# A minibinder against a YcaO domain-containing protein

The binder covered a surface of β-strands, flanked by helices and loops, on a YcaO domain-containing protein from Nitrobacteraceae. The target sequence may represent only one domain of that protein. All structures and outcomes here were computed, and none was measured.

Target sequence: MHRAKKNVEELEAIGLQRLRMRPGCRGVSCLTLTLDDDGEWSLVPYGLGSSDGDLIRRAALAVSHQMHDEFDLIADT

Starting binder, 76 residues: MKIFFELLIVFLKSKGMEKEASIVTEVLEELKGEKVSNAEILEKIIEKAEKNPDVDLDKFIPAFKEFVRKMLRKAQ

The two are predicted to dock like this:
């Protein structure tokens, strides 16, 4: 099974959709991607307002981890 | 990694975003010596920015996304 190549915006959109399906995360509207030390990437939620930030941040990390098995991050031109 | 965010500070300053660069600097100083991921550092930056009316998250996030794309192009 080939991992699909996705750019930053595509991964953010996919990640947001998946995150919102998790318990307690329906209200999340914004993600941004960052690069980690080894070139891996993570999705980080922002604009959480009064939401349970710790729960949402942990869920976003889990979603990022799942997506690493499915997608390769590529640069846009 | 600290180098990623040090380069971000330079990038933000080059765009005239001194208040945003200062928040990044402040977070790096607070986390100095701690083993934390770039995601954790960014979470702290966002948290501080949400509490500081002088820092505009609506300017910071687009600049950060531009910086990430720039870093990706250099890596590939």
């Amino acid at each position: 099974m080939h991992r699909a190549k996705k750019n930053v915006e595509e991964l953010e959109a996919i990640g947001l959709q998946r995150l919102r399906m998790r318990p307690g995360c329906r209200g999340v509207s914004c993600l941004t991607l960052t690069l980690d030390d080894d070139g891996e990437w993570s999705l980080v939620p922002y604009g959480l307002g009064s939401s349970d930030g710790d729960l949402i941040r942990r869920a976003a990390l889990a979603v990022s981890h799942q997506m690493h098995d499915e997608f390769d991050l590529i640069a846009d031109t | 990694m600290k180098i990623f965010f040090e380069l971000l500070i330079v990038f933000l300053k080059s765009k005239g975003m001194e208040k945003e660069a200062s928040i990044v600097t402040e977070v790096l100083e607070e986390l100095k010596g701690e083993k934390v991921s770039n995601a954790e550092i960014l979470e702290k930056i966002i948290e501080k920015a949400e509490k500081n009316p002088d820092v505009d998250l609506d300017k910071f996030i687009p600049a950060f996304k531009e910086f990430v794309r720039k870093m990706l192009r250099k890596a590939q």

The target's strands presented T32, T34, L35, V44 and L73, with Y46 and A75 in adjoining loops and E9, E12 and R57 on helices. The helical binder met this surface mainly through its third and fourth helices. Each trial was compared with the baseline, the best design up to that point. Mutations always refer to the binder.

## Trial 1: I61V, L72R, R73E

In the binder's fourth helix, I61 lay against target Y46, L72 sat among target L35, L73 and A75, and R73 only grazed target A75. The modelled interface deteriorated sharply, and the starting design remained the baseline.

V61 still met target Y46, while E73 made no lasting contact. R72 reached target V8, L35 and L73 and hydrogen-bonded to the backbone of I74. Placing a charge in this nonpolar patch was probably costly, although the other mutations may have contributed.

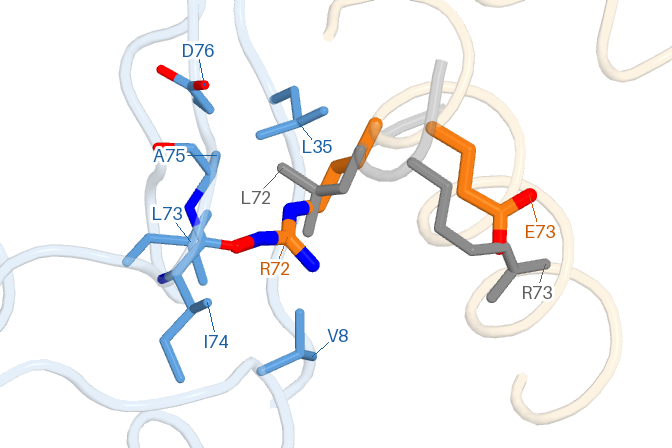
L72R and R73E near target V8, L35, L73 and A75, with old side chains gray, new ones orange and target residues blue. Here and below, any dashes link polar atoms that lie close in one sampled model; the text follows the consensus of the predictions, so the two can differ.

## Trial 2: L42N, L72N

Two leucines became asparagines: L42 in the third helix, which rested on target T34 and V44, and L72, which covered target L35, L73 and A75. The pair caused a large deterioration in the modelled interface and was dropped.

N42 hydrogen-bonded to target T34 but left V44. N72 kept target L73 and bonded to the I74 backbone, but lost L35 and A75. The new hydrogen bonds apparently could not repay the lost hydrophobic packing.

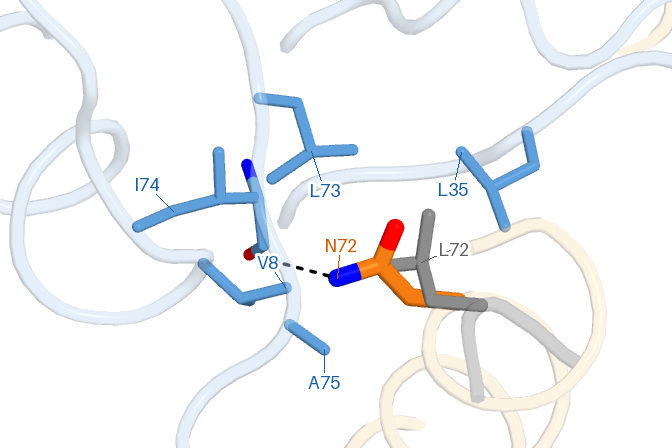
L72N beside target L35, L73, I74 and A75.

## Trial 3: I61M, L72V

Methionine replaced I61, the neighbour of target Y46, and valine shortened L72 at the target's L35, L73 and A75 patch. The modelled interface improved, making this design the baseline.

M61 spanned target T32 as well as Y46, and V72 retained leucine's partners, though a few contacts elsewhere were lost. Methionine's flexible reach and valine's compact fit were both plausible benefits, but the trial did not separate them.

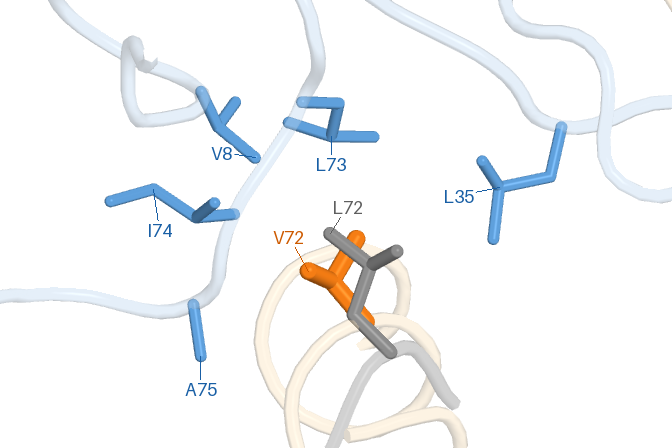
L72V among target L35, L73 and A75.

## Trial 4: E43N, D56S, R69K

Binder E43 lay against target R57, loop residue D56 had no persistent contact, and R69 formed a salt bridge with target E9. Together the mutations improved the modelled interface, and all were carried forward.

N43 stayed against target R57, which gained a salt bridge from binder E47. K69 kept the bridge to target E9 and also leaned on V8, while S56 remained off the interface. A better arrangement of charges may have helped, but no single mutation could be credited.

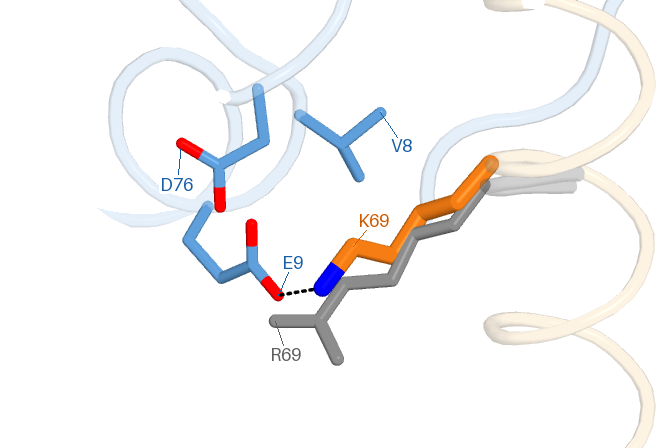
R69K with target V8, E9 and D76.

## Trial 5: L42F, V72I

Two hydrophobic residues were enlarged: L42, then touching target V44, and V72, touching target L35, L73, I74 and A75. The modelled interface deteriorated, so neither mutation was kept.

F42 spread across target T32, V44 and Y46, while I72 lost target I74. Binder N38 gave up some of its hold on target L35 and D36, and binder N43 left target R57. The added bulk may have shifted the binder out of its snug position.

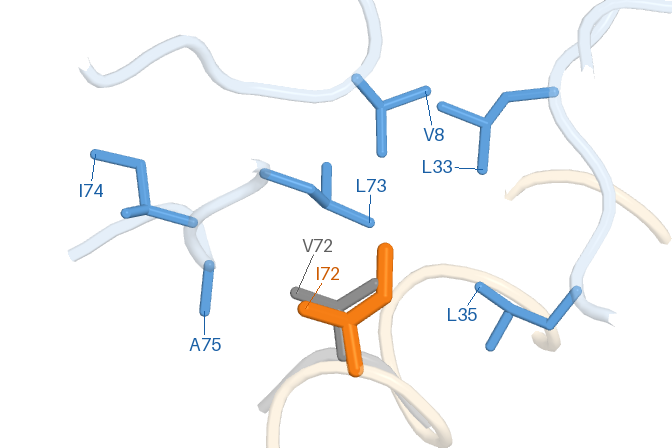
V72I near target L35, L73, I74 and A75.

## Trial 6: S22A, T25A, E47D

S22 and T25, in the second helix, had no regular target partners, whereas E47 formed a salt bridge with target R57. The modelled interface was essentially unchanged, and the baseline stood.

Neither alanine engaged the target, and the shorter D47 lost the bridge. That ion pair therefore seemed dispensable, as solvent-exposed ones often are.

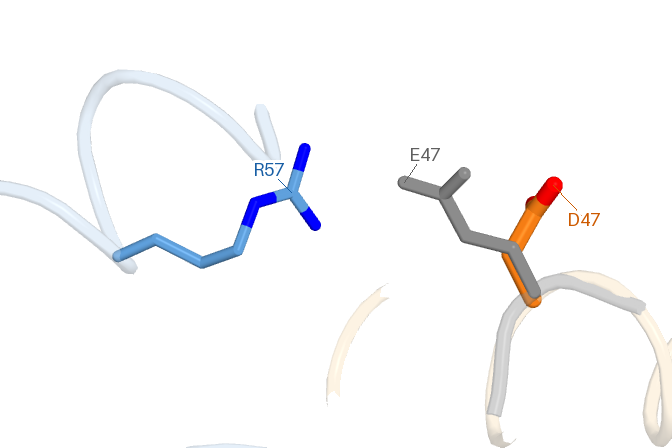
E47D and target R57.

## Trial 7: E50D, M71E

Binder E50 brushed target G47 and L48, and M71 brushed target L35. Mutating them left the modelled interface about the same, and the baseline was retained.

D50 withdrew from the target, while E71 still skimmed target L35. Both positions probably lay far enough toward the rim for an acidic group to stay in water.

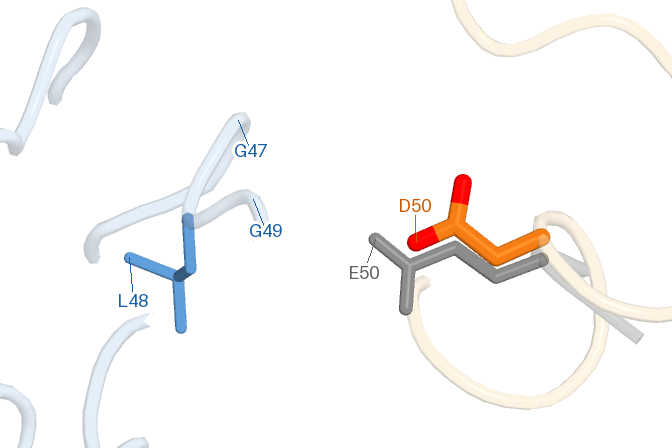
E50D near target G47, L48 and G49.

## Trial 8: K2N, A49V, E50D

K2, near the binder's N-terminus, just reached target D37. In the third helix, A49 had no stable contact and E50 lightly touched target G47 and L48. With these mutations the modelled interface improved, and the design became the baseline.

N2 still only grazed target D37, and neither V49 nor D50 held a contact. Binder L42 regained its packing on target T34, possibly through a small shift of the helix. The mutated residues' own contacts did not explain the gain.

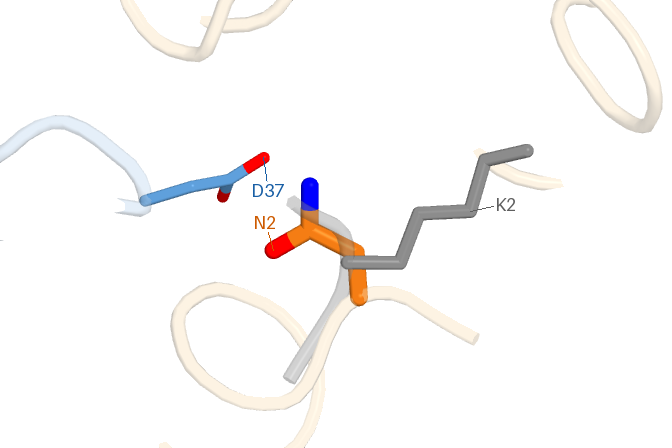
K2N beside target D37.

## Trial 9: E18D, E47D, K74A

Binder E18 and K74 had no steady partners on the target, and E47 by now only skirted target R57. No appreciable change in the modelled interface followed, so the mutations were set aside.

None of the replacements engaged the target. As in trial 6, the acid at position 47 could be shortened at little apparent cost.

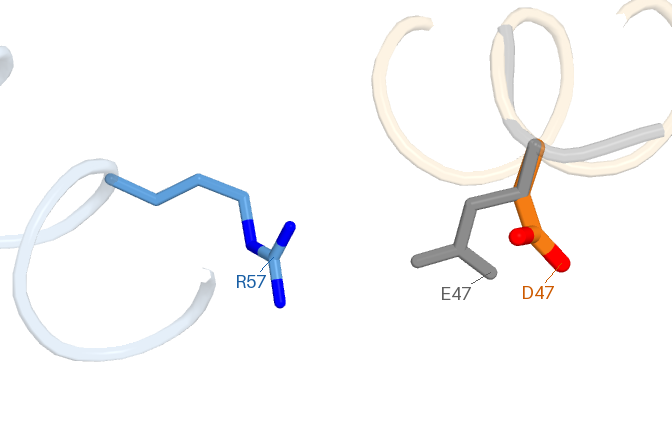
E47D shown with target R57.

## Trial 10: N38S, L42I, R73K

Binder N38 hydrogen-bonded to the backbone of target L35 and rested on D36. L42 covered target T34 and V44, and R73 lay at the fringe of target A75 and T77. The modelled interface held level, leaving the baseline in place.

S38 preserved the backbone bond and added hydrogen bonds to target D36. I42 kept leucine's partners, and K73 settled against target A75. Each replacement conserved the character of the original, which likely explained the tolerance.

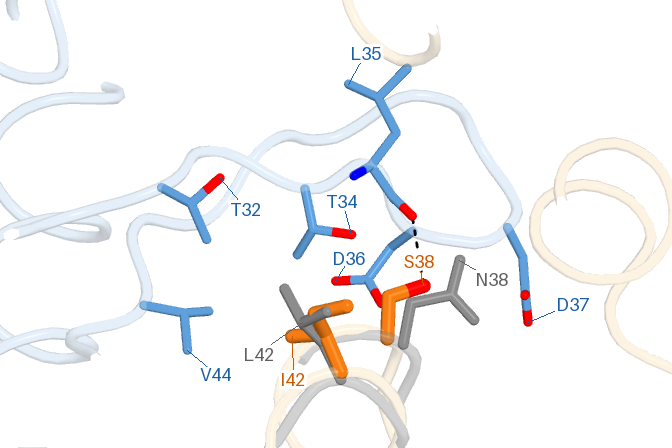
N38S and L42I along target T34, L35, D36 and V44.

## Trial 11: E47T, K69W, Q76P

E47 was marginally in touch with target R57. K69 lay on target V8 and formed salt bridges with target E9 and D76, while the binder's terminal Q76 rested on target A75. This combination made the modelled interface deteriorate and was discarded.

T47 and P76 had no sustained contacts, and W69 only glanced off target D76. Removing the positive charge between the target's acids was the likeliest cause, though the lost terminal contact may also have mattered.

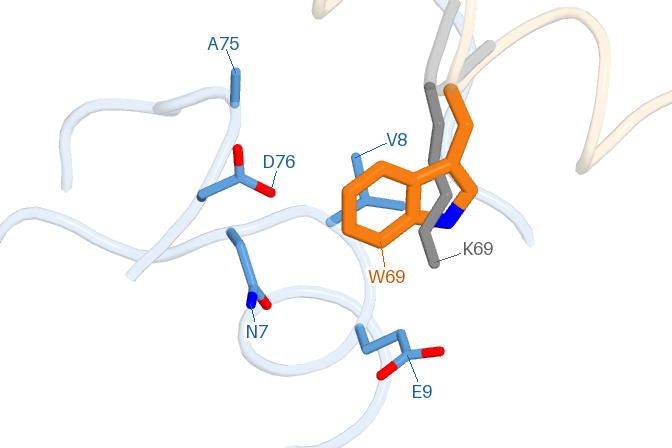
K69W near target V8, E9 and D76.

## Trial 12: F4Q, I46A, F64V

This trial changed F4 in the first helix, which lay on target L35, along with I46 on target Y46 and F64 on target T34. The deterioration of the modelled interface was severe, and the baseline was kept.

Q4 still touched target L35 and hydrogen-bonded to the backbone of L35 and D36. However, A46 scarcely reached target Y46, V64 lost its contact, and binder L42 left target T34. Stripping out so much nonpolar surface probably weakened both the interface and the packing between the binder's helices.

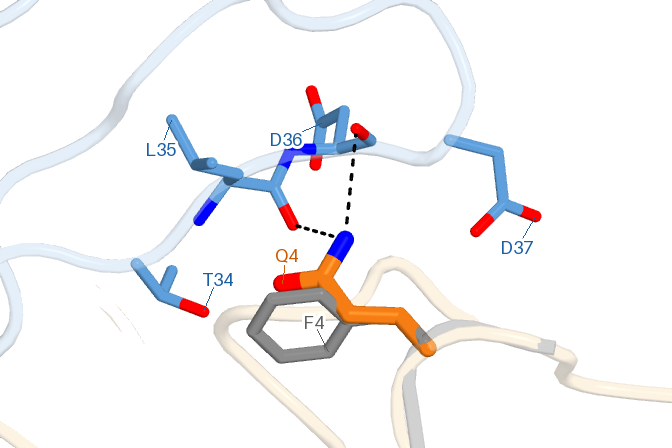
F4Q beside target T34, L35, D36 and D37.

## Trial 13: K19A, K35P, K51G

Three binder lysines were replaced, in the second helix, the following loop and the third helix. None had a consistent target contact. The modelled interface was much as before, and the baseline did not change.

The new residues also stayed clear of the target. That probably explained why even proline and glycine, which alter backbone flexibility, had little effect.

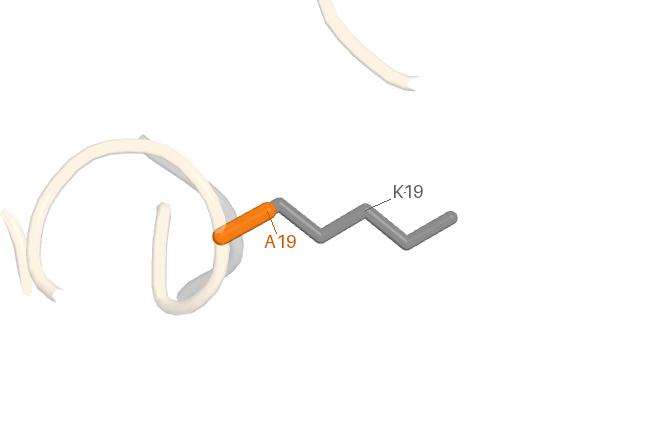
K19A, with no target residue close enough to be drawn.

## Trial 14: N43E, M61N

N43, lying against target R57, reverted to glutamate, and M61, spanning target T32 and Y46, became asparagine. The modelled interface deteriorated markedly, and both mutations were rejected.

E43 gained a salt bridge with target R57 and contact with V44. N61 hydrogen-bonded to target Y46 and still touched it, but lost T32. A short polar amide was probably a poor substitute for methionine beside the aromatic ring. Glutamate could have shared the blame, since its removal had been part of the gain in trial 4.

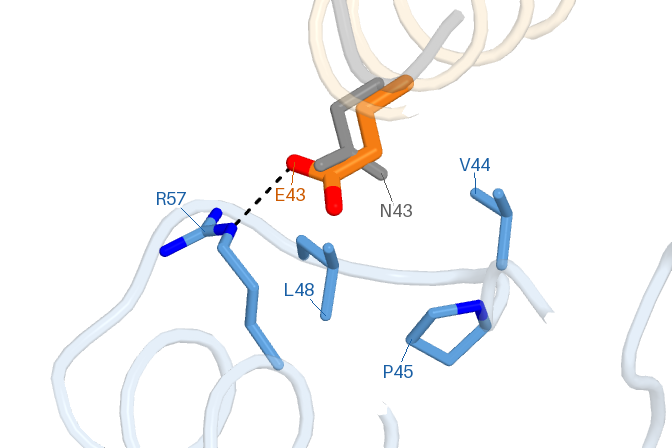
N43E near target V44 and R57.

## Trial 15: F4D, L42I, N43Y

Before mutation, F4 contacted target L35, L42 contacted target T34 and V44, and N43 contacted target R57. The modelled interface deteriorated steeply, so the baseline carried on.

D4 lost hold of the target, and binder M1 and I3 moved onto target L35. I42 kept only target T34, while Y43 lay across target V44 and R57. Because L42I had been tolerated in trial 10, suspicion fell on the charge at position 4 or on a bulky tyrosine crowding its neighbour.

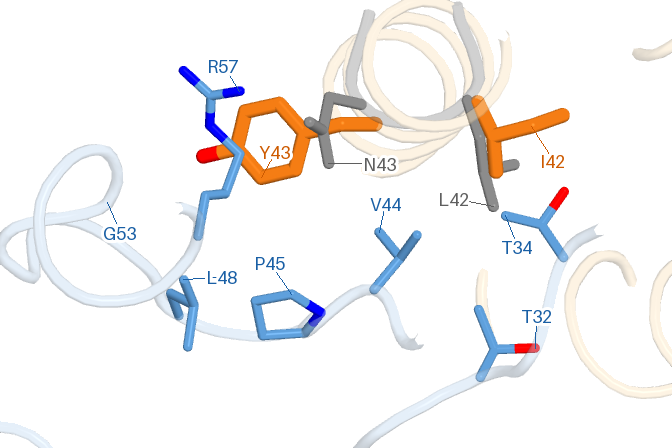
N43Y and L42I around target T34, V44 and R57.

## Trial 16: L42W, K65R

Tryptophan replaced L42 over target T34 and V44, and arginine replaced K65, the salt-bridge partner of target E12. A large deterioration of the modelled interface ruled out keeping the pair.

R65 preserved the bridge. W42 added target T32 to its contacts, but binder V72 lost target L35. As with phenylalanine in trial 5, a large ring at position 42 may have disturbed the fit elsewhere, although neither aromatic was tested alone.

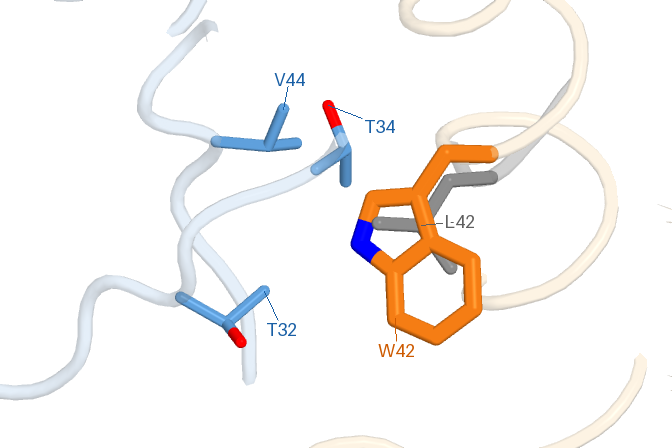
L42W over target T32, T34 and V44.

## Trial 17: K44H, K69R, M71E

Binder K44 had no lasting contact, K69 touched target V8 and paired with target E9 and D76, and M71 grazed target L35. The modelled interface neither improved nor deteriorated noticeably, and the baseline stayed.

R69 reproduced lysine's contacts, H44 stayed off the target, and E71 remained peripheral. Position 69 appeared to accept either positive residue, which cast doubt on R69K as the source of the gain in trial 4.

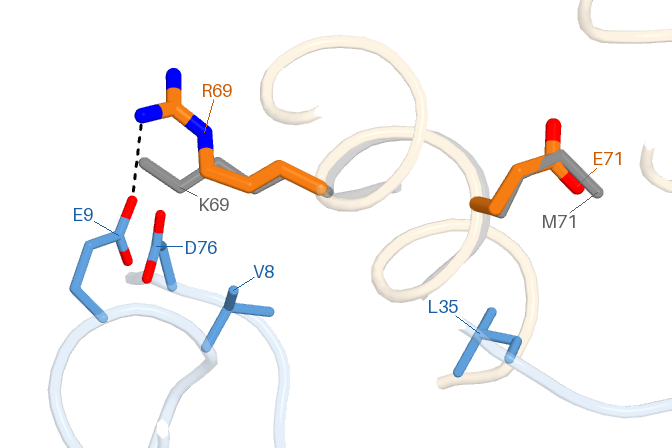
K69R and M71E with target V8, E9, L35 and D76.

## The final design

The best design was the one from trial 8, carrying K2N, E43N, A49V, E50D, D56S, I61M, R69K and L72V. Its modelled interface was greatly improved over the start and was predicted with confidence.

Final binder: MNIFFELLIVFLKSKGMEKEASIVTEVLEELKGEKVSNAEILNKIIEKVDKNPDVSLDKFMPAFKEFVKKMVRKAQ

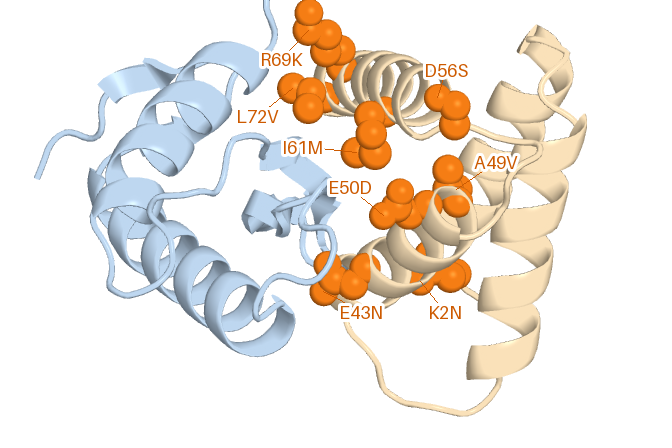
The final complex, with the target pale blue, the binder pale orange and side chains that differ from the start as orange spheres.

## What this target wants from a binder

The predictions favored well-fitted hydrophobic side chains over the target's strands and adjoining loops. Binder F4 covered target L35, F64 covered target T34, and I46 and M61 met target Y46. Position 42 suited leucine, or in one setting isoleucine, over target T34 and V44. A compact valine at 72 suited the patch of target L35, L73, I74 and A75. Since mutations always came in groups, these individual preferences remained inferences.

Around that centre, the favored designs had a small polar residue at 38, asparagine or serine, bonding to the backbone of target L35, and asparagine at 43 beside target R57. They kept K65 opposite target E12, and lysine or arginine at 69 near target E9 and D76. A salt bridge to target R57 appeared unnecessary, and positions away from the interface were largely tolerant.

The predictions argued against polar or charged residues at binder positions 4, 61 and 72, asparagine or aromatic rings at 42, shrinking 46 and 64, and losing the positive charge at 69. New hydrogen bonds repeatedly failed to make up for lost hydrophobic packing.